# Antibody Fv variants against acyl dehydratase

Target, acyl dehydratase: MADDDPSSEVGGGRHPGMPVATVGDAAEASLRVTESTIDEFAALSGDENPIHLDESYAAETTFGGRVAHGMIAASVLSAAVAKLPGDIVYRAQDLSFERPVRPGDEVRATAEVVEELSGDRLRAETTARVDEAAVVTGGATVLSLPHGDGAADVQ

Starting Fv, with each chain numbered sequentially: VH: QVQLVQSGAEVKKPGSSVKVSCKASGGTFSLYYLHWVRQAPGQGLEWMGGIVPEFDFADYNQRFKGRVTITADESTSTAYMELSSLRSEDTAVYYCARQEYDGLRPLGIIYWGQGTLVTVSS VL: DIVMTQTPLSLSVTPGQPASISCRSSQSLVNYYGQNSLHWYLQKPGQSPQLLIYFVSNRASGVPDRFSGSGSGTDFTLKISRVEAEDVGVYYCMQRYSNPATFGQGTKLEIK

Modelled complex:
Amino acid sequence: MADDDPSSEVGGGRHPGMPVATVGDAAEASLRVTESTIDEFAALSGDENPIHLDESYAAETTFGGRVAHGMIAASVLSAAVAKLPGDIVYRAQDLSFERPVRPGDEVRATAEVVEELSGDRLRAETTARVDEAAVVTGGATVLSLPHGDGAADVQ
Amino acid sequence: QVQLVQSGAEVKKPGSSVKVSCKASGGTFSLYYLHWVRQAPGQGLEWMGGIVPEFDFADYNQRFKGRVTITADESTSTAYMELSSLRSEDTAVYYCARQEYDGLRPLGIIYWGQGTLVTVSS
Amino acid sequence: DIVMTQTPLSLSVTPGQPASISCRSSQSLVNYYGQNSLHWYLQKPGQSPQLLIYFVSNRASGVPDRFSGSGSGTDFTLKISRVEAEDVGVYYCMQRYSNPATFGQGTKLEIK
């Protein structure tokens, strides 16, 4: 009666010490946005709108000066999410752009797992702030996978 | 029609502060850059700073850094300029003025308040 | 800070004659799109300033066509083809190219 070992609790259950994200886990990242940061993002993304790049043009707009691409602040959310436990696979991200970011601002992003969803997905609440004011809000849907554990891979 | 109405004239002692208000009517307030410009007696125009009310982004002439604070209250469509540590040289007429746009194209500063005389004397 | 220098500082003009005011900036005012961030204002006696010309050559609404602006880079000119009594006041050029925005010293126009 070699039970080929009746499966313990459904495989893939959480183990003590396994480095995957659970509800309540949180992580942070920050980025000081400079004119160089904005210039590099424009070159990377191809978004060359002069409101981001030309001080004189931007000064005449409703913003009164250069503003960062909204996606720069959103990108800091990704950095925070990536610091959650486990191997993170991004599935979805919703974003609301609340305030622009100016050169010299430090963007601080937080990601907190608030809900377990179906299919091993997690919902993380994601917020980027400059000082106390939210600049980007939203949520991420992610998978948090365990690091390769050879003992778990039979065959 | 846009109108900018400023608070009344003030007489202040050296070392005190003044807060001038600028109430906007007849149009959208929070989407328009609002400038503060002053003019000492017999002198030219001097830009003090401005604000984007929607985002509360204030810009300052470094000449006044540490002494000027520009704020806006969207609920009352009112901007404020506060100048602290007043000196006799701060005696001036203080104007608020609104940057205008046609769609995305800027049109310059079209609407000006009536001006607020601030007199600093002992 | 960008220094704006106006010449002359005072004009006395016979009605019907032309007037010309020069404005020079300490650096180029050309932005990314080739626009020059240079604007002209008139302050009539006892009044708030009023916009005359924006971006060098665009007349503000209601400004008579006897007012025209020209120039580029660092050198700009406001012209009045035929001065009228209502044109009395102080004319200022202003740059919005960079903070702080700055004005010229002003040119006082009087009627002879």
């Amino acid at each position: 009666m070699a039970d080929d070992d009746p499966s313990s609790e459904v495989g893939g259950g959480r183990h003590p010490g396994m480095p995957v994200a659970t509800v309540g886990d949180a992580a942070e990242a920050s980025l000081r946005v400079t004119e160089s940061t904005i210039d590099e993002f424009a070159a990377l993304s191809g978004d060359e709108n002069p409101i981001h790049l030309d001080e004189s043009y931007a000064a005449e707009t409703t913003f009164g000066g250069r503003v960062a691409h909204g996606m720069i602040a959103a990108s800091v959310l990704s950095a925070a999410v990536a610091k959650l436990p486990g191997d993170i696979v991004y599935r979805a991200q919703d974003l609301s752009f609340e305030r622009p970011v100016r050169p010299g601002d430090e963007v601080r992003a937080t990601a907190e797992v608030v809900e377990e969803l179906s299919g091993d997905r997690l919902r993380a609440e994601t917020t980027a702030r400059v000082d106390e004011a939210a600049v980007v809000t939203g949520g991420a849907t992610v998978l948090s996978l365990p690091h390769g554990d050879g003992a778990a891979d039979v065959q | 029609q846009v109108q900018l109405v400023q608070s009344g004239a003030e007489v202040k002692k050296p070392g005190s502060s003044v807060k001038v208000s600028c109430k906007a009517s007849g149009g959208t307030f929070s989407l328009y850059y609002l400038h503060w410009v002053r003019q000492a007696p017999g002198q030219g125009l001097e830009w003090m700073g401005g604000i984007v009310p929607e985002f509360d982004f204030a810009d300052y002439n470094q000449r006044f850094k540490g002494r000027v604070t520009i704020t806006a209250d969207e609920s009352t469509s009112t901007a404020y300029m506060e100048l602290s540590s007043l000196r006799s040289e701060d005696t001036a007429v203080y104007y608020c003025a609104r940057q205008e746009y046609d769609g995305l194209r800027p049109l310059g500063i079209i609407y000006w308040g009536q001006g607020t005389l601030v007199t600093v004397s002992s | 800070d960008i220094v704006m220098t106006q010449t002359p500082l005072s004009l006395s003009v016979t009605p019907g004659q032309p007037a010309s005011i020069s404005c020079r900036s300490s650096q180029s005012l050309v932005n990314y799109y080739g626009q020059n961030s240079l604007h002209w204002y008139l302050q009539k006696p006892g009044q708030s300033p009023q916009l005359l010309i924006y971006f060098v050559s665009n007349r503000a609404s209601g400004v008579p066509d006897r007012f025209s602006g020209s120039g580029s880079g660092t050198d700009f000119t406001l012209k009045i083809s035929r001065v009228e009594a209502e044109d009395v006041g102080v004319y200022y050029c202003m740059q919005r190219y960079s903070n702080p925005a700055t004005f010229g010293q002003g040119t006082k126009l009087e009627i002879k």

All structures were predicted by computer, and all effects were calculated from their binding interfaces rather than measured.

## Heavy Tyr33 to Glu

With the starting Fv as the template, mutating heavy Tyr33 to Glu in CDR-H1 was predicted to impair binding. A large aromatic ring gave way to a negative charge. Neither Fv could be placed reliably on the target, so no particular contact explained the result.

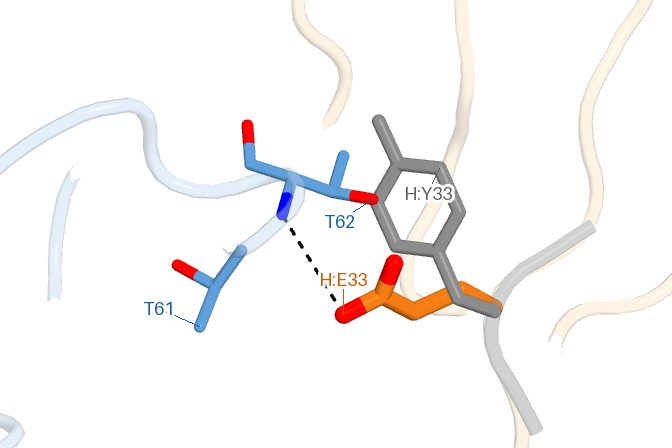
Heavy Tyr33 to Glu, with the old binder overlaid on the new pose, the old side chain in gray, the new one in orange, and target Thr61 and Thr62 in blue. Dashes in these pictures mark polar contacts in a single prediction; the text counts only contacts that most of the models share.

## Heavy Tyr33 to Gly

Changing heavy Tyr33 to Gly also lowered computed binding, and the pose remained uncertain. Since both replacing the ring with an acid and removing it were unfavorable, aromatic bulk may have been useful here.

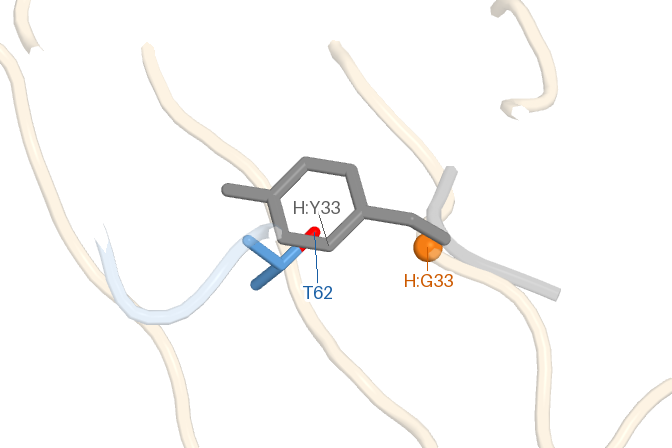
Heavy Tyr33 to Gly near target Thr62, with the old binder overlaid on the new pose.

## Light Asn31 to Gly and light Arg96 to Gly

Light Asn31 to Gly in CDR-L1 and light Arg96 to Gly in CDR-L3 were together expected to reduce affinity. Both removed polar side chains and could have loosened their loops, but no dependable complex was available to support that reading.

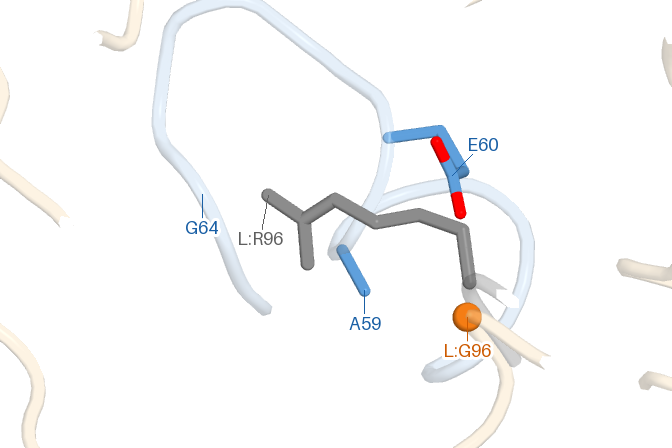
Light Arg96 to Gly, with target Ala59, Glu60 and Gly64.

## Light Arg96 to His

Light Arg96 to His gave weaker predicted binding than the template. Histidine is shorter than arginine and mostly uncharged, so lost reach or charge was a possible cause, although the binding geometry was unresolved.

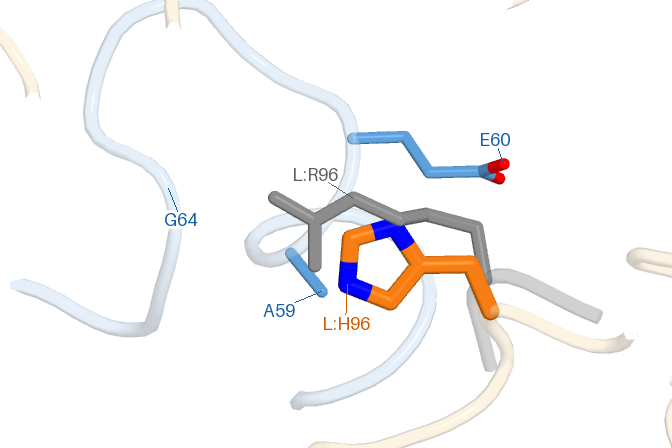
Light Arg96 to His beside target Ala59, Glu60 and Gly64.

## Heavy Asp59 to Leu and light Phe55 to Leu

The variant combining heavy Asp59 to Leu in CDR-H2 with light Phe55 to Leu in CDR-L2 was predicted to destabilize the complex. It gave up a negative charge and an aromatic ring at once, and its uncertain pose did not show which loss mattered.

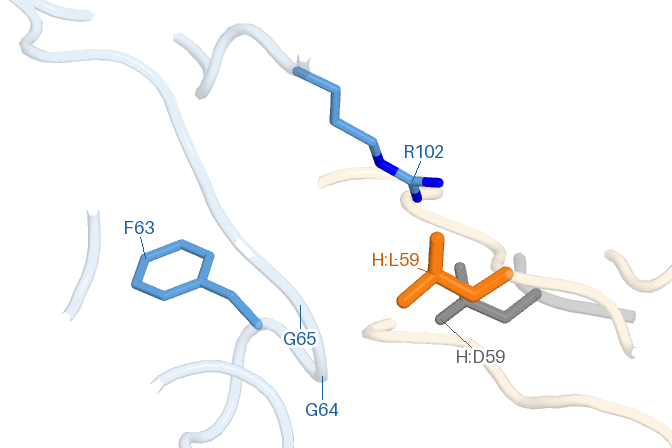
Heavy Asp59 to Leu, with target Phe63, Gly64, Gly65 and Arg102.

## Heavy Gln99 to Glu and light Tyr32 to Arg

With heavy Gln99 to Glu in CDR-H3 and light Tyr32 to Arg in CDR-L1, computed binding went down. Each mutation added a charge, which can be costly to bury without a partner. The model was too uncertain to show whether that applied here.

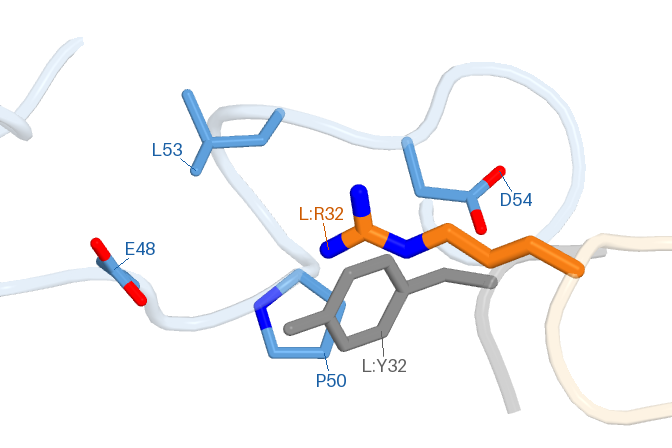
Light Tyr32 to Arg near target Glu48, Pro50, Leu53 and Asp54.

## Light Arg96 to Leu

Mutating light Arg96 to Leu was expected to reduce affinity, again without a trustworthy pose. A hydrophobic side chain, like histidine before it, did not substitute for arginine, suggesting a preference for a long, positively charged hydrogen-bond donor.

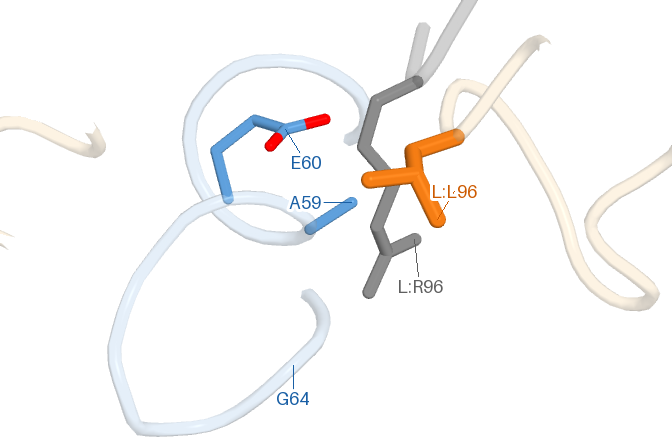
Light Arg96 to Leu, with target Ala59, Glu60 and Gly64.

## Light His39 to Ile and light Phe55 to Asn

Light His39 to Ile in CDR-L1, paired with light Phe55 to Asn, was predicted to impair binding. A polar ring became aliphatic and a hydrophobic ring became a small amide, but no contacts could be assigned to either. The starting Fv remained the template.

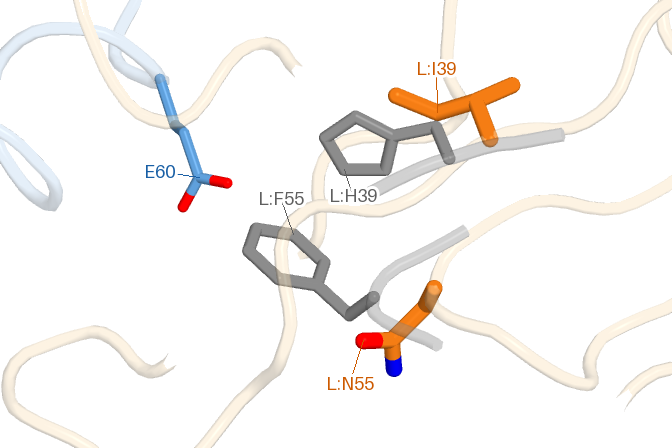
Light His39 to Ile and light Phe55 to Asn, with target Glu60.

## Heavy Val52 to Asn

Heavy Val52 to Asn in CDR-H2 made predicted binding far stronger. The Fv now adopted a well-defined pose, in which heavy Asn52 formed a hydrogen bond to the backbone of target Thr62. Valine is similar in size but its side chain cannot hydrogen-bond, so the amide plausibly helped anchor the Fv on this target loop. This variant became the template.

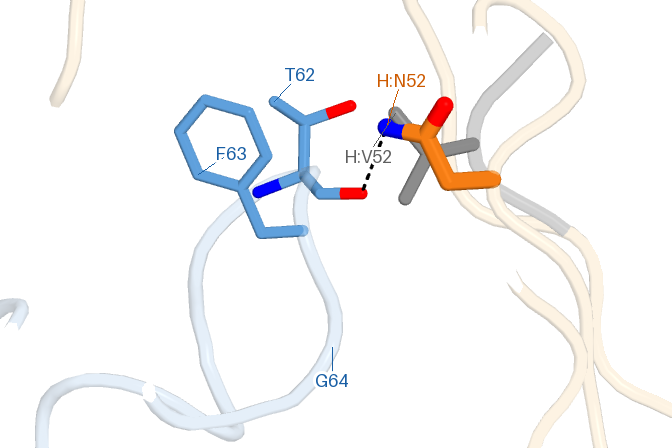
Heavy Val52 to Asn beside target Thr62, Phe63 and Gly64.

## Light Tyr32 to Lys

Changing light Tyr32 to Lys left computed binding essentially unchanged. The tyrosine had rested against target Pro50 and Asp54, with its backbone hydrogen-bonded to Asp54. Lysine lost the proline contact but kept both interactions with the aspartate, which suggested that the ring was dispensable. The template was retained.

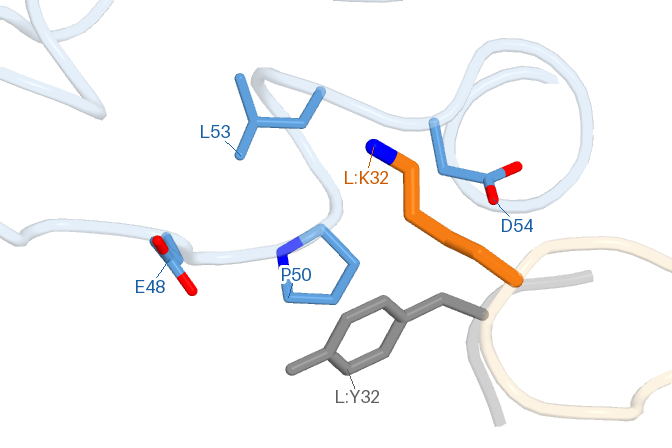
Light Tyr32 to Lys, with target Glu48, Pro50, Leu53 and Asp54.

## Heavy Phe57 to Gln and light Arg96 to His

Heavy Phe57 to Gln in CDR-H2, together with light Arg96 to His, was predicted to destabilize the complex severely. In the template, heavy Phe57 lay against target Pro100 and Arg102, while light Arg96 contacted target Ala59 and Glu60 and hydrogen-bonded to the Ala59 backbone. The variant could no longer be positioned with confidence. Disturbing separate parts of the interface at once may have caused this, but the share of each mutation was unknown.

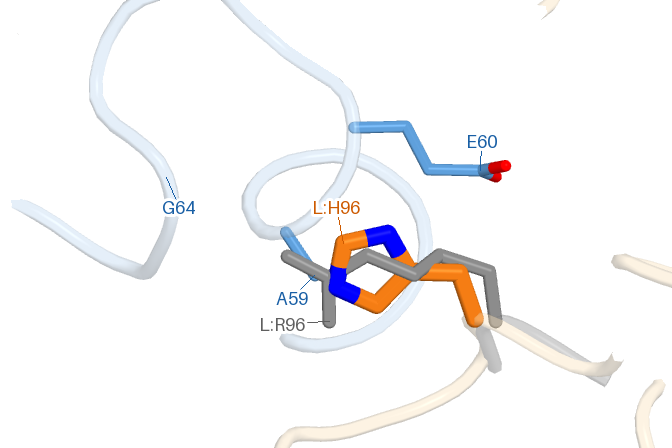
Light Arg96 to His near target Ala59, Glu60 and Gly64.

## Heavy Gln99 to Tyr and light Asn31 to Tyr

Combining heavy Gln99 to Tyr with light Asn31 to Tyr weakened predicted binding. Heavy Gln99 had grazed target Glu60, whereas its replacement found no consistent partner. Light Asn31 had made marginal contact with target Asp54, Ser56 and Tyr57, and the tyrosine settled more firmly against the latter two.

Neighboring contacts also shifted. Heavy Leu104 met target Thr61 and Phe63, and light Tyr32 moved its packing from target Asp54 to Tyr57. However, heavy Tyr101 lost its hydrogen bond to the target Thr61 backbone, and heavy Pro106 lost contact with target Glu60. The added packing apparently did not compensate for these losses.

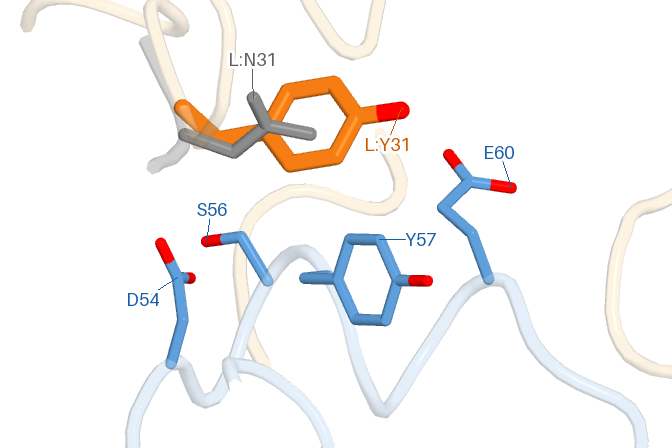
Light Asn31 to Tyr, with target Asp54, Ser56, Tyr57 and Glu60.

## Light Arg96 to Gln

On its own, light Arg96 to Gln was expected to reduce affinity sharply. Glutamine still touched target Glu60 but lost both the packing against target Ala59 and the hydrogen bond to its backbone. Light Ser37 also switched its hydrogen bond from target Ser56 to Glu60. Glutamine can donate hydrogen bonds, so it probably lacked the reach or charge that suited arginine to a backbone carbonyl beside an acidic residue.

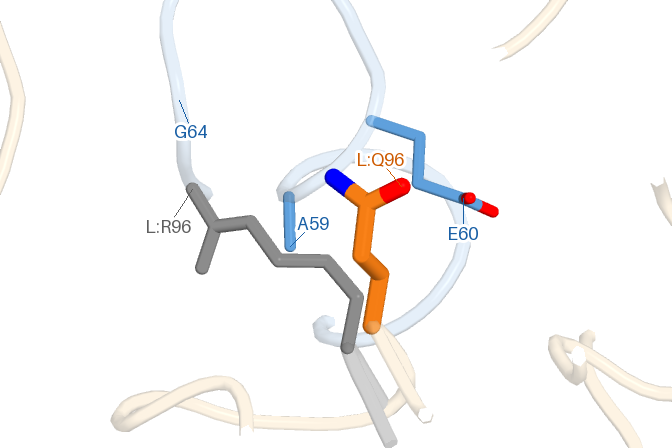
Light Arg96 to Gln beside target Ala59, Glu60 and Gly64.

## Heavy Tyr101 to His and light Arg96 to Tyr

Heavy Tyr101 to His in CDR-H3, with light Arg96 to Tyr, lowered computed binding. Heavy Tyr101 had lain along target Thr61 and Thr62 and hydrogen-bonded to their backbone, whereas histidine only brushed Thr62. Light Tyr96 preserved the packing against target Ala59 and Glu60, but not the hydrogen bond.

Light Ser37 again exchanged target Ser56 for Glu60, and the bond between the backbones of light Tyr97 and target Ser56 disappeared. Poorer hydrogen bonding to the target backbone was a likely cause, though it could not be assigned to one mutation.

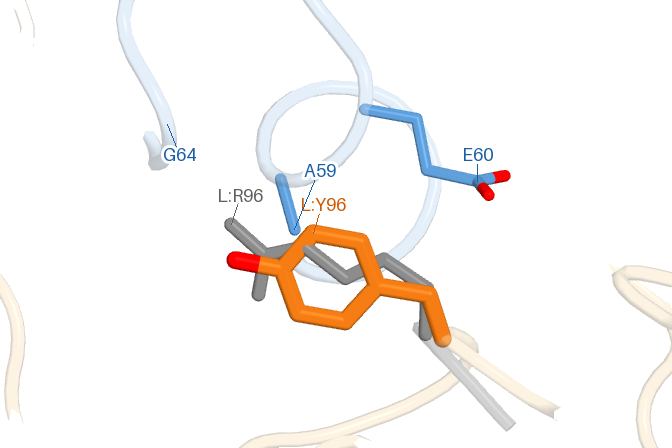
Light Arg96 to Tyr, with target Ala59, Glu60 and Gly64.

## Light Tyr32 to Lys and light Tyr33 to Gln

The adjacent CDR-L1 mutations light Tyr32 to Lys and light Tyr33 to Gln were predicted to improve binding. Light Lys32 gave up target Pro50, kept the contacts with target Asp54 and added a hydrogen bond to the target Leu53 backbone. Light Gln33 retained the tyrosine's packing against target Pro50 and Tyr57, and also bonded to target Asp54 through both side chain and backbone. Elsewhere, heavy Asn52 gained a hydrogen bond to target Thr62, while light Ser37 and Tyr97 lost bonds to target Ser56.

Because the lysine alone had been neutral, the gain probably depended on the glutamine, alone or in concert with it. Its amide offered a suitable donor to the target's carboxylate. Both mutations were carried into the template.

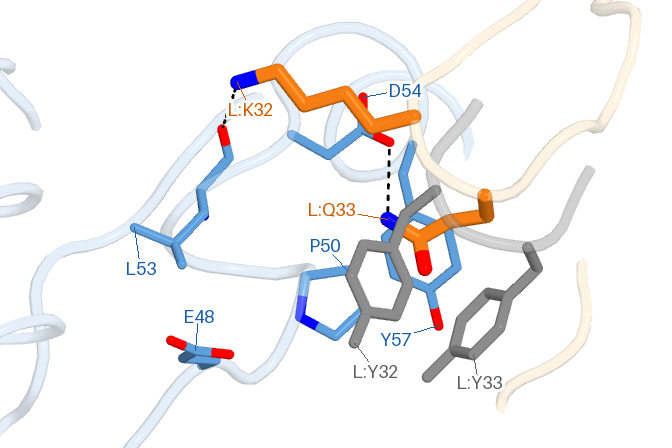
Light Tyr32 to Lys and light Tyr33 to Gln, with target Glu48, Pro50, Leu53, Asp54 and Tyr57.

## Heavy Leu31 to Asn

Mutating heavy Leu31 to Asn in CDR-H1 was expected to enhance affinity. The local contacts did not explain this, since the leucine's backbone had hydrogen-bonded to target Thr62 and asparagine only skimmed that residue.

The benefit may have arisen in CDR-H3, where heavy Gln99 gained a hydrogen bond to target Glu60, and heavy Tyr101 came to rest against the same glutamate and bonded to its backbone. Meanwhile, the recently added bonds from heavy Asn52 to target Thr62 and from light Lys32 to target Leu53 were lost. The mutation was kept.

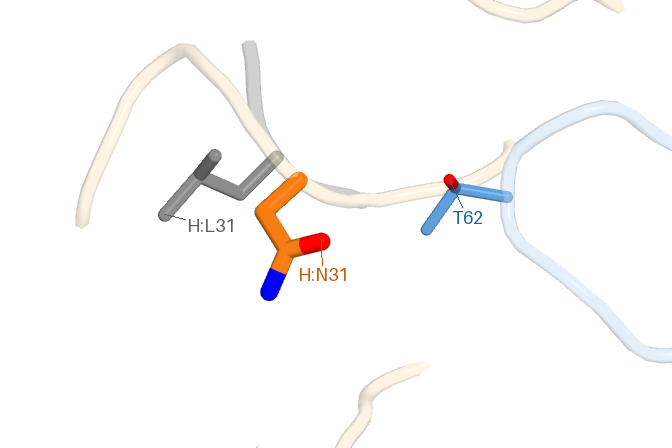
Heavy Leu31 to Asn near target Thr62.

## Heavy Asn31 and Asn52 with light Lys32 and Gln33

The best design overall carried heavy Leu31 to Asn, heavy Val52 to Asn, light Tyr32 to Lys and light Tyr33 to Gln. Its predicted binding was far stronger than that of the starting Fv, and its interface was modelled with confidence.

Final Fv: VH: QVQLVQSGAEVKKPGSSVKVSCKASGGTFSNYYLHWVRQAPGQGLEWMGGINPEFDFADYNQRFKGRVTITADESTSTAYMELSSLRSEDTAVYYCARQEYDGLRPLGIIYWGQGTLVTVSS VL: DIVMTQTPLSLSVTPGQPASISCRSSQSLVNKQGQNSLHWYLQKPGQSPQLLIYFVSNRASGVPDRFSGSGSGTDFTLKISRVEAEDVGVYYCMQRYSNPATFGQGTKLEIK

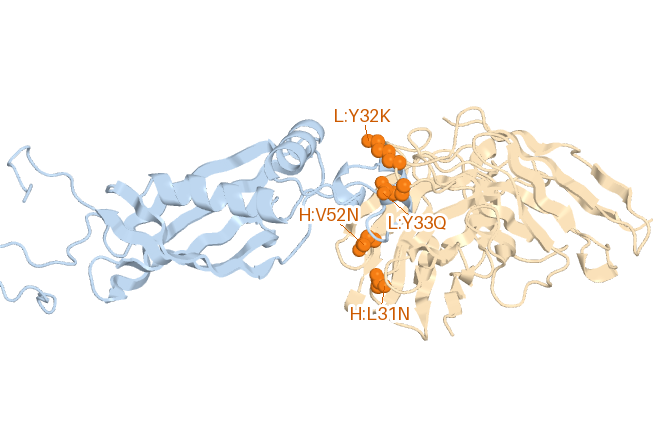
The whole final complex, with the target in pale blue, the binder in pale orange and side chains that differ from the start as orange spheres.

The predictions favored a binder that hydrogen-bonded to the target backbone from Ala59 to Thr62. This called for a small amide at heavy position 52, tyrosine at heavy 101 and arginine at light 96, with single mutations giving the clearest support for the asparagine and arginine. The target's acidic side chains were met by polar partners: heavy Gln99 and light His39 for Glu60, and light Gln33 and the backbone of light residue 32 for Asp54.

Aromatic residues supplied the surrounding surface. Heavy Tyr33 covered target Thr62 to Gly64, heavy Phe55 and Phe57 met target Phe63 and Pro100, light Phe55 lay against target Glu60, and light Tyr97 against target Ser56. Heavy Asp59 added a salt bridge to target Arg102. Of these positions, only heavy 33 was varied alone.

The predictions argued against valine at heavy 52, glutamate or glycine at heavy 33, and every tested replacement of light Arg96. They also disfavored the paired tyrosines at heavy 99 and light 31, suggesting that extra bulk was not worth disturbing the contacts with target Glu60 and Thr61.